User: What chemical problem does this site pose for a nanobody?

Reply: The target, a helix-turn-helix domain protein from Alphaproteobacteria, presents a mostly helical patch where greasy and polar side chains sit together. A binder must cover the former while offering the latter hydrogen-bond partners. All structures and binding effects here are a prediction model's estimates, not measurements.

User: These are the sequences, each numbered consecutively, without an antibody scheme.

Target: MSAPQIIRTPGGEELVVLPRAEYEALVDRADHQAEDADDTAIYDARKAELAAGGVVLPPEVSAAILRGESRLKAIRNWRDETQLHLNFKTGISQGYLSDLESGRRTGTPETIAKLAQALNVPVEWLS

Starting nanobody: QVQLQESGGGLVQAGGSLRLSCAASGNSRSLDTMGWYRQAPGKEREFVAAINWDGNTEYADSVKGRFTISRDNAKNTVYLQMNSLKPEDTAVYYCASSGLSYWGQGTQVTVSS

Co-folded model of the target and the binder:
């Protein structure tokens, strides 16, 4: 088949019809790409930990950092903390927290220390 | 300088309700977010709820669905409506400003079984 068939369900969903062999080939390629990406992410997470002076972060945090989250955001999510709760605990505004997490601003040592204390993590995890 | 004054505590039977108030006086940006902590005998203070100026809220898991924080910005007052109270809710409830810079004196809530 040179082009796949497309079926629209009554709910507006579009479905694609393929020969079974083509479907299985696509799944196999996706599995290999997902598997390779997972291996690369683990390797890159370990490399990032070593580059940070050998500080070992929880695996979930390291993976989030590799996906593009800032250290602050990754650790905050890992602690199940909201920006509002951090604002309440630290007095650091939600706007400033957002700027820190996006990289638009760099926190002072004093601000980083407040955040580390509020998140109950070593300050080295946020440097 | 900011002063925070709690009111509304008392003795209530399990399943009952109480409404706490926290009136703030003075000017500070720390009043943009206000909230409640509580401390039971022999335990550390624990977070209960917070609300920012825009009305966004956060709750501790232990009180979600039972407690509601609200504020009246014109009166500079924050409220904690506590429903379906349990003996485990017995504590001194403290109002606090963001950064935990200012605290009220606390109001006792006692829930009898």
């Amino acid at each position: 088949m040179s082009a796949p068939q497309i079926i629209r369900t009554p709910g507006g969903e579009e479905l694609v019809v393929l020969p079974r062999a083509e479907y299985e080939a696509l799944v196999d390629r996706a599995d290999h790409q997902a598997e390779d990406a997972d291996d690369t992410a683990i390797y890159d997470a370990r490399k990032a930990e070593l580059a940070a002076g050998g500080v070992v972060l929880p695996p979930e945090v390291s993976a989030a950092i590799l996906r593009g989250e800032s250290r602050l955001k990754a650790i905050r999510n890992w602690r199940d903390e909201t920006q509002l709760h951090l604002n309440f605990k630290t007095g650091i505004s939600q706007g400033y927290l957002s700027d820190l997490e996006s990289g638009r601003r760099t926190g002072t040592p004093e601000t980083i220390a407040k955040l580390a204390q509020a998140l109950n993590v070593p300050v080295e995890w946020l440097s | 300088q900011v002063q925070l004054q709690e009111s509304g505590g008392g003795l209530v039977q399990a399943g009952g309700s109480l409404r706490l108030s926290c009136a703030a006086s003075g000017n500070s940006r720390s009043l943009d977010t206000m909230g409640w902590y509580r401390q039971a005998p022999g335990k550390e203070r624990e977070f209960v709820a917070a609300i920012n100026w825009d009305g966004n809220t956060e709750y501790a898991d232990s009180v979600k669905g039972r407690f509601t924080i609200s504020r009246d910005n014109a009166k500079n007052t924050v409220y904690l409506q506590m429903n379906s109270l349990k003996p485990e809710d017995t504590a001194v409830y403290y109002c606090a400003s963001s950064g935990l810079s200012y605290w009220g004196q606390g109001t006792q809530v006692t829930v009898s079984s």

Where do they meet?

Reply: The binder's Thr33, Tyr37, Phe47, Ala50, Ala96, Ser98 and Leu100 gather around target Phe88. Its Asn52 and Glu58 reach target Leu84, Gln94 and Thr82. Each mutant is compared with the parent, the best design so far.

User: What does isoleucine in place of the binder's Gly99, in CDR3, do?

Reply: The mutant is predicted to bind far worse. Gly99 makes a backbone-to-backbone hydrogen bond with target Phe88, whereas the mutant has no reliable placement. That close approach may leave little room for a side chain.

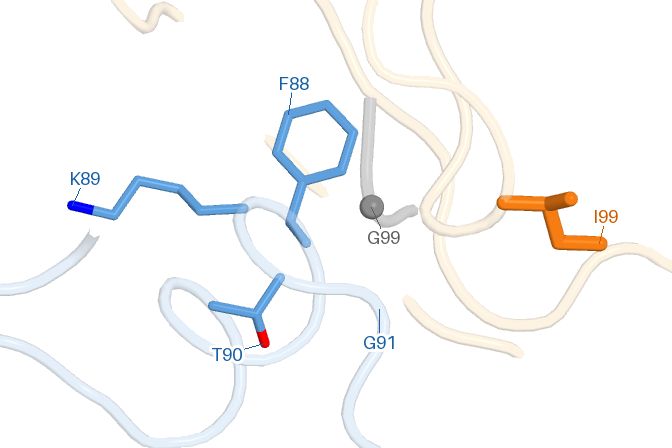
Isoleucine in place of Gly99, overlaid on the parent's pose near target Phe88 and Lys89, with the old residue gray, the new orange and the target blue. Here and below, any dashes link polar atoms that lie close in one sampled model; the discussion ignores those that don't recur across predictions.

User: And valine in place of Gly35, in CDR1, with tyrosine in place of Gly99?

Reply: By the score, this is far inferior. Gly35 grazes target Phe88 and Gly99 bonds to its backbone, but the mutant yields no trustworthy complex. Either addition could crowd the site.

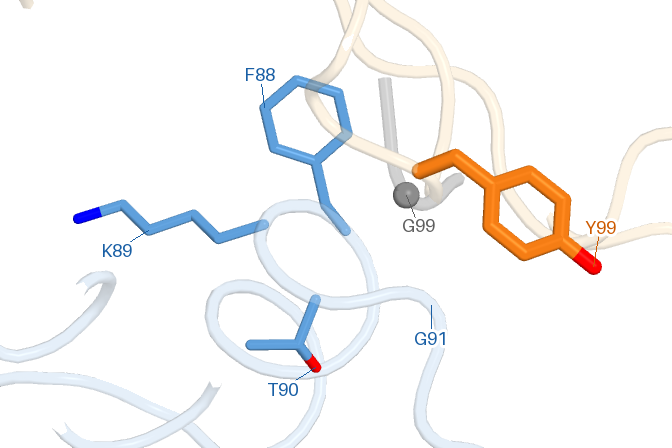
Tyrosine in place of Gly99, near target Phe88 and Lys89.

User: What about isoleucine in place of Asn52, in CDR2?

Reply: Predicted binding is much worse. Asn52 rests against target Leu84 and hydrogen-bonds to target Gln94; the mutant has no dependable pose. Isoleucine cannot supply that bond, which may explain the loss.

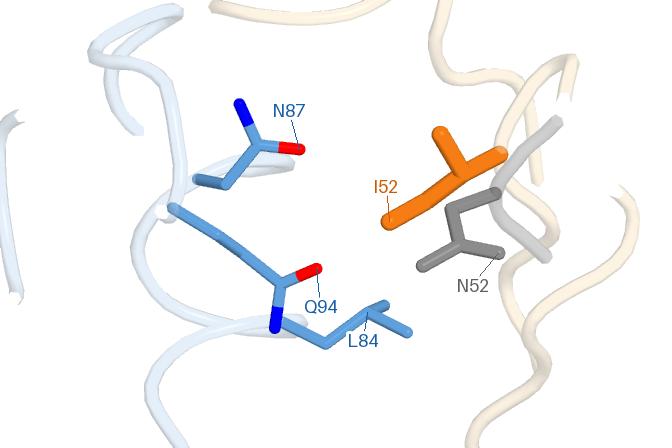
Isoleucine in place of Asn52, near target Leu84, Asn87 and Gln94.

User: And glutamate in place of Asn56, also in CDR2?

Reply: It is predicted to bind better and becomes the parent. Asn56 only brushes target Leu84, while glutamate lies against it and hydrogen-bonds to target Gln94, probably thanks to its longer reach. The binder's Glu58 also shifts from target Thr82 to His85.

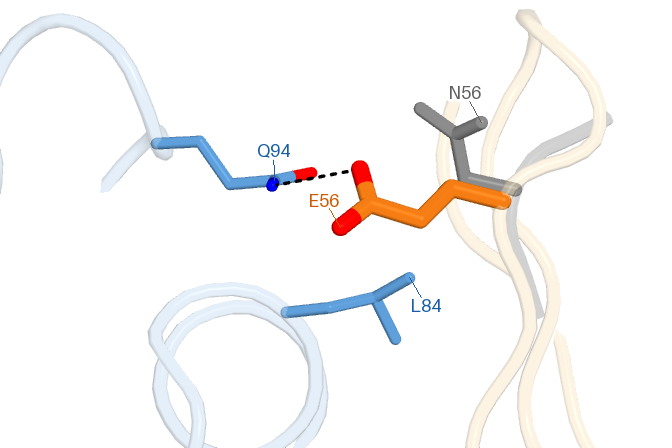
Glutamate in place of Asn56, near target Leu84 and Gln94.

User: How does phenylalanine in place of Ser98, in CDR3, fare?

Reply: It is inferior by the score. Serine sits against target Asn87 and Phe88, but the ring meets target Gly91 instead, perhaps too large for the original space. The binder's Thr33 gains target Leu84, while its Glu58 loses His85.

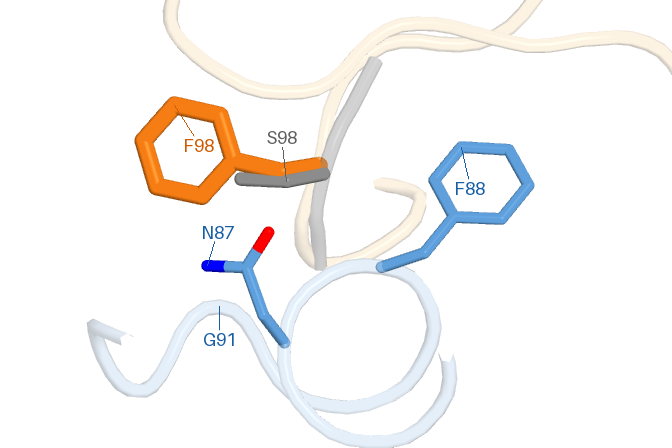
Phenylalanine in place of Ser98, near target Asn87, Phe88 and Gly91.

User: What of aspartate in place of Gly35 with phenylalanine in place of Ser97, in CDR3?

Reply: The pair is predicted to bind far worse. Both original residues skim target Phe88, and the mutant cannot be placed with confidence. A buried charge or added bulk could be responsible.

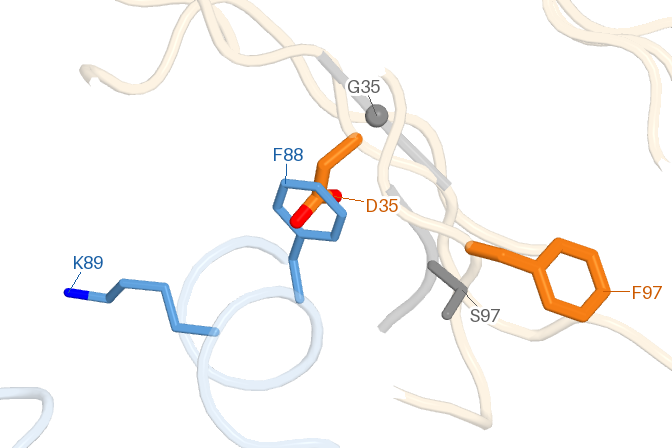
Aspartate in place of Gly35 and phenylalanine in place of Ser97, overlaid on the parent's pose near target Phe88 and Lys89.

User: And tyrosine in place of Glu56?

Reply: The score rates it inferior. Tyrosine loses the bond to target Gln94 and scarcely meets target Leu84, and the binder's Glu58 leaves target His85. A flexible polar chain seems to fit here better than a rigid ring.

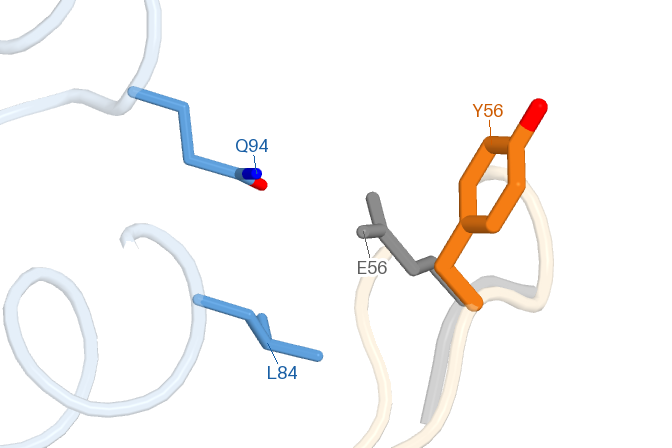
Tyrosine in place of Glu56, near target Leu84 and Gln94.

User: What about methionine in place of Thr57, in CDR2, with leucine in place of Ala96, in CDR3?

Reply: Binding is predicted to be much worse. Thr57 grazes target Leu84 and Ala96 lies against target Phe88; the mutant has no credible pose. Leucine might crowd the ring, though neither change is isolated.

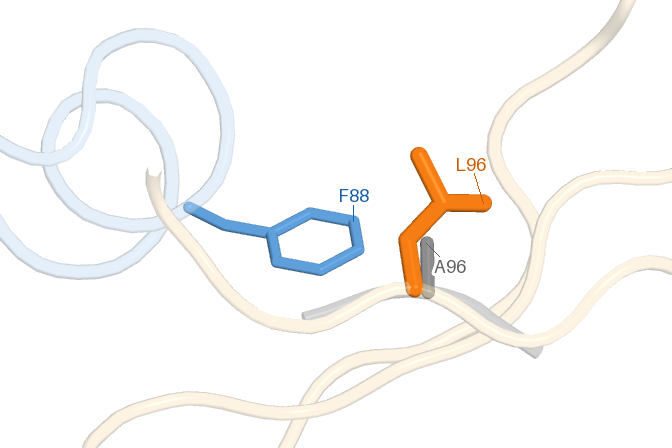
Leucine in place of Ala96, near target Phe88.

User: And leucine in place of Asn52?

Reply: This is far inferior by the score, with no reliable complex. Like isoleucine, leucine cannot bond to target Gln94, suggesting that a greasy partner for target Leu84 is not enough.

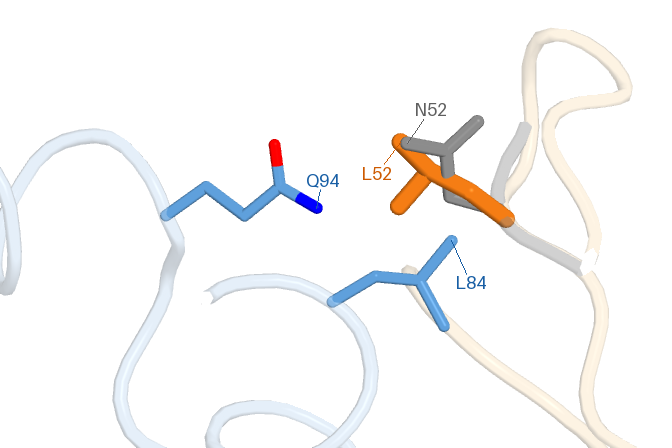
Leucine in place of Asn52, near target Leu84 and Gln94.

User: What does tryptophan in place of Gly99 do?

Reply: It is predicted to bind far worse and has no convincing placement. As with isoleucine, bulk probably obstructs the backbone's approach to target Phe88.

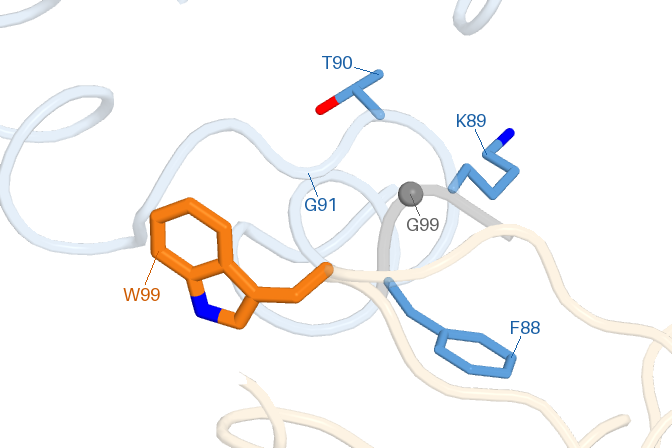
Tryptophan in place of Gly99, overlaid on the parent's pose near target Phe88 and Lys89.

User: And serine in place of Arg29, in CDR1, with alanine in place of Ser98?

Reply: This mutant is superior by the score, and both changes carry forward. Position 29 makes no lasting target contact either way. Alanine touches target Asn87 and Phe88 more lightly than serine and grazes Gly91, while the binder's Thr33 and Glu58 gain target Leu84. The binder may settle differently, but neither change can be credited alone.

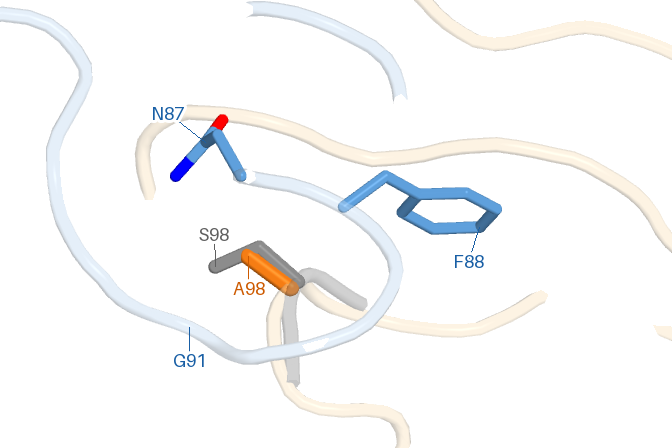
Alanine in place of Ser98, near target Asn87, Phe88 and Gly91.

User: How about serine in place of Thr33, in CDR1?

Reply: Predicted binding is worse. Serine keeps the hydrogen bond to target Asn87 but loses contact with target Leu84 and Phe88, so threonine's methyl group probably matters. The binder's Asp32 gains a bond to target Asn87, while its Asn52 slips off Leu84.

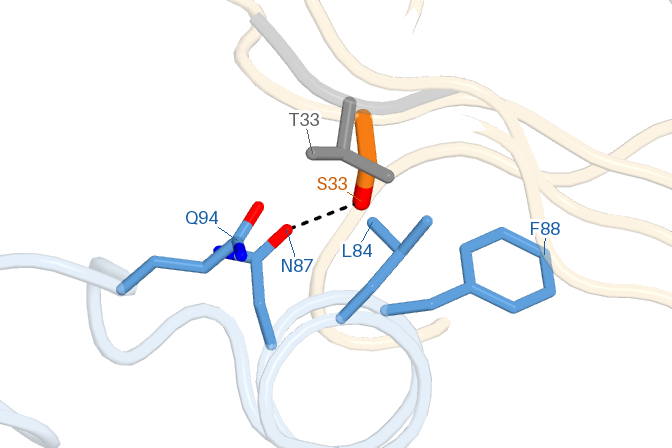
Serine in place of Thr33, near target Leu84, Asn87 and Phe88.

User: And serine in place of Asn52 with leucine in place of Glu58, in CDR2?

Reply: Together they are inferior by the score. Serine, perhaps too short, loses the bond to target Gln94 and hardly reaches Leu84. Leucine trades glutamate's contacts with target Thr82 and Leu84 for His85. Either could cause the decline.

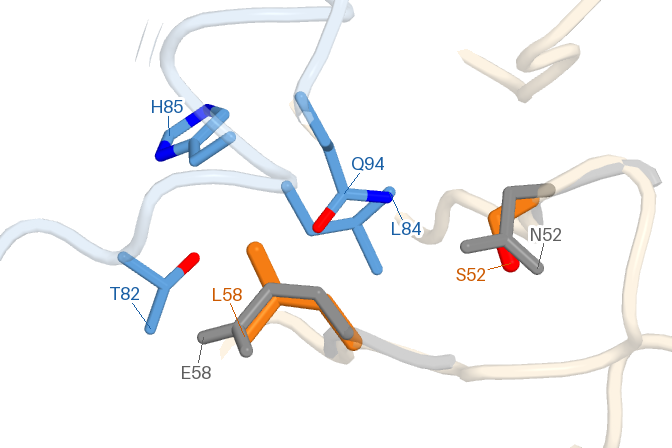
Serine in place of Asn52 and leucine in place of Glu58, near target Thr82, Leu84, His85 and Gln94.

User: What about aspartate in place of Glu58?

Reply: The mutant is predicted to bind better and takes over as parent. Aspartate keeps the contacts with target Thr82 and Leu84 and adds a hydrogen bond to Thr82. The shorter chain apparently positions its oxygen more suitably.

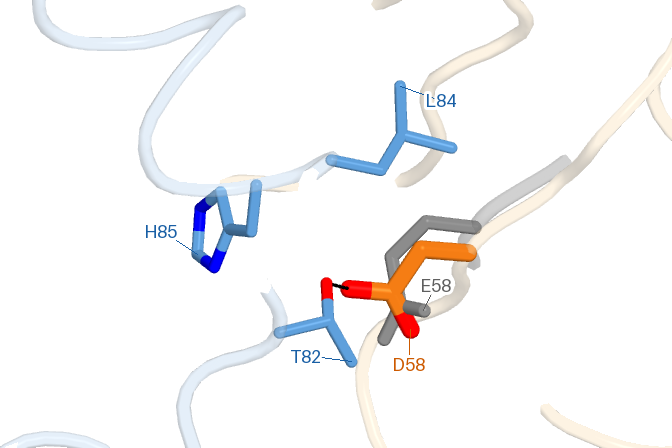
Aspartate in place of Glu58, near target Thr82, Leu84 and His85.

User: And threonine in place of Asp58?

Reply: It is about level by the score, so aspartate stays. Threonine also bonds to target Thr82 and lies against Leu84, while leaning toward His85, suggesting that the bond matters more than charge. The binder's Thr33 sits closer to target Asn87, and its Leu100 loses Lys89.

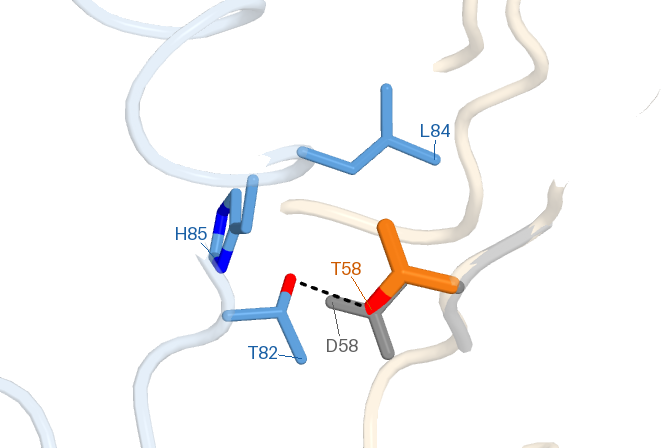
Threonine in place of Asp58, near target Thr82, Leu84 and His85.

User: What does leucine in place of Met34, in CDR1, do?

Reply: Predicted binding is essentially unchanged, and the parent stands. Both residues only skim target Phe88, probably contributing little directly, though the binder's Thr33 loses target Leu84.

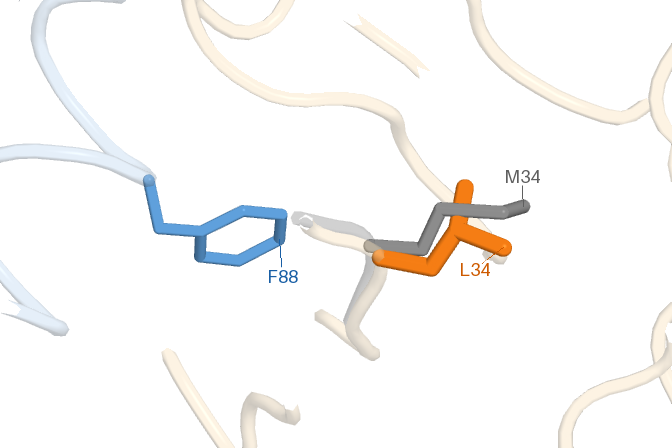
Leucine in place of Met34, near target Phe88.

User: And glutamate in place of Leu100, in CDR3?

Reply: The score is about the same, so leucine remains. Leucine covers target Phe88 and Lys89, whereas glutamate merely brushes Phe88 and forms no salt bridge to the lysine. The binder's Thr33 nestles against target Asn87, but the contacts do not clearly explain the tie.

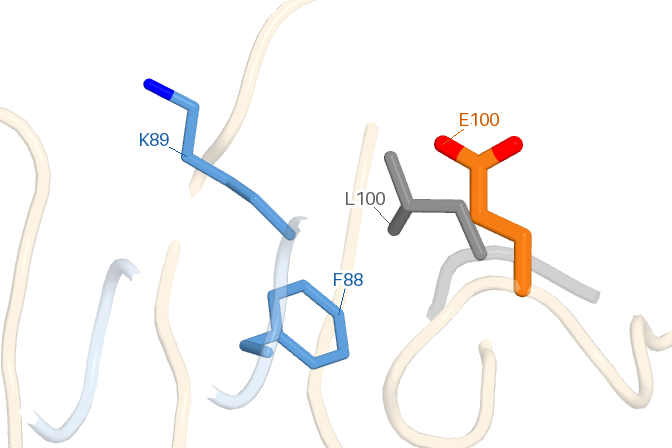
Glutamate in place of Leu100, near target Phe88 and Lys89.

User: What about tryptophan in place of Asp58 with lysine in place of Gly99?

Reply: It is predicted to bind far worse, with no dependable pose. The changes hit residues that bond to target Thr82 and Phe88. Lysine fits the pattern at position 99, so tryptophan's own effect is unknown.

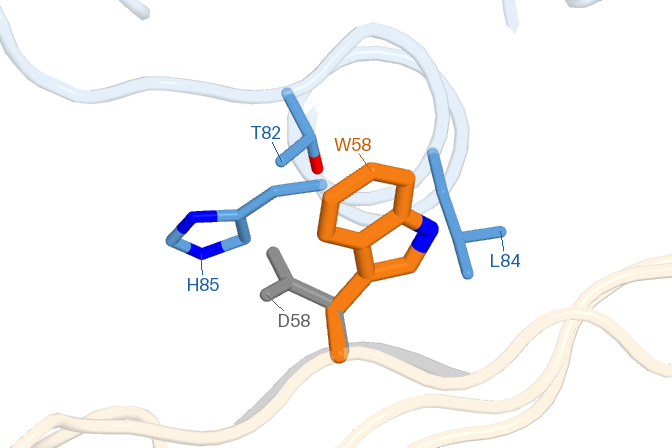
Tryptophan in place of Asp58, overlaid on the parent's pose near target Thr82, Leu84 and His85.

User: Which design is best overall?

Reply: The one with Ser29, Glu56, Asp58 and Ala98. It is predicted to bind far better than the start, with moderate confidence in its interface.

Final nanobody: QVQLQESGGGLVQAGGSLRLSCAASGNSSSLDTMGWYRQAPGKEREFVAAINWDGETDYADSVKGRFTISRDNAKNTVYLQMNSLKPEDTAVYYCASAGLSYWGQGTQVTVSS

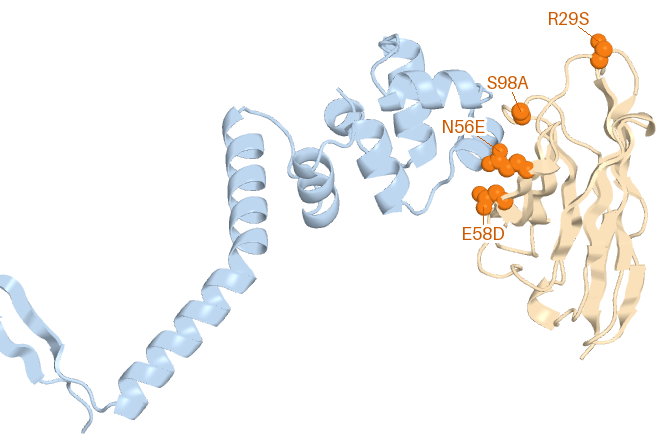
The final complex, target pale blue and binder pale orange, with side chains that differ from the start as orange spheres.

User: What does this target want from a binder?

Reply: The predictions favor enclosing target Phe88 with the binder's aromatic Tyr37 and Phe47 and small Ala50 and Ala96, with Gly99 bonding to its backbone. Thr33 supplies both a bond to target Asn87 and nonpolar contact. Around target Leu84, they favor polar side chains of suitable length: Asn52 and Glu56 for target Gln94, and aspartate or threonine at 58 for target Thr82. Binder positions 34 and 100 tolerate the changes tried, and 98 seems best kept small.

They disfavor replacing Gly99 with anything bulky, greasy residues at 52, and rings at 56 or 98. Enlarging 35, 96 or 97 also looks risky, though that evidence comes only from paired changes.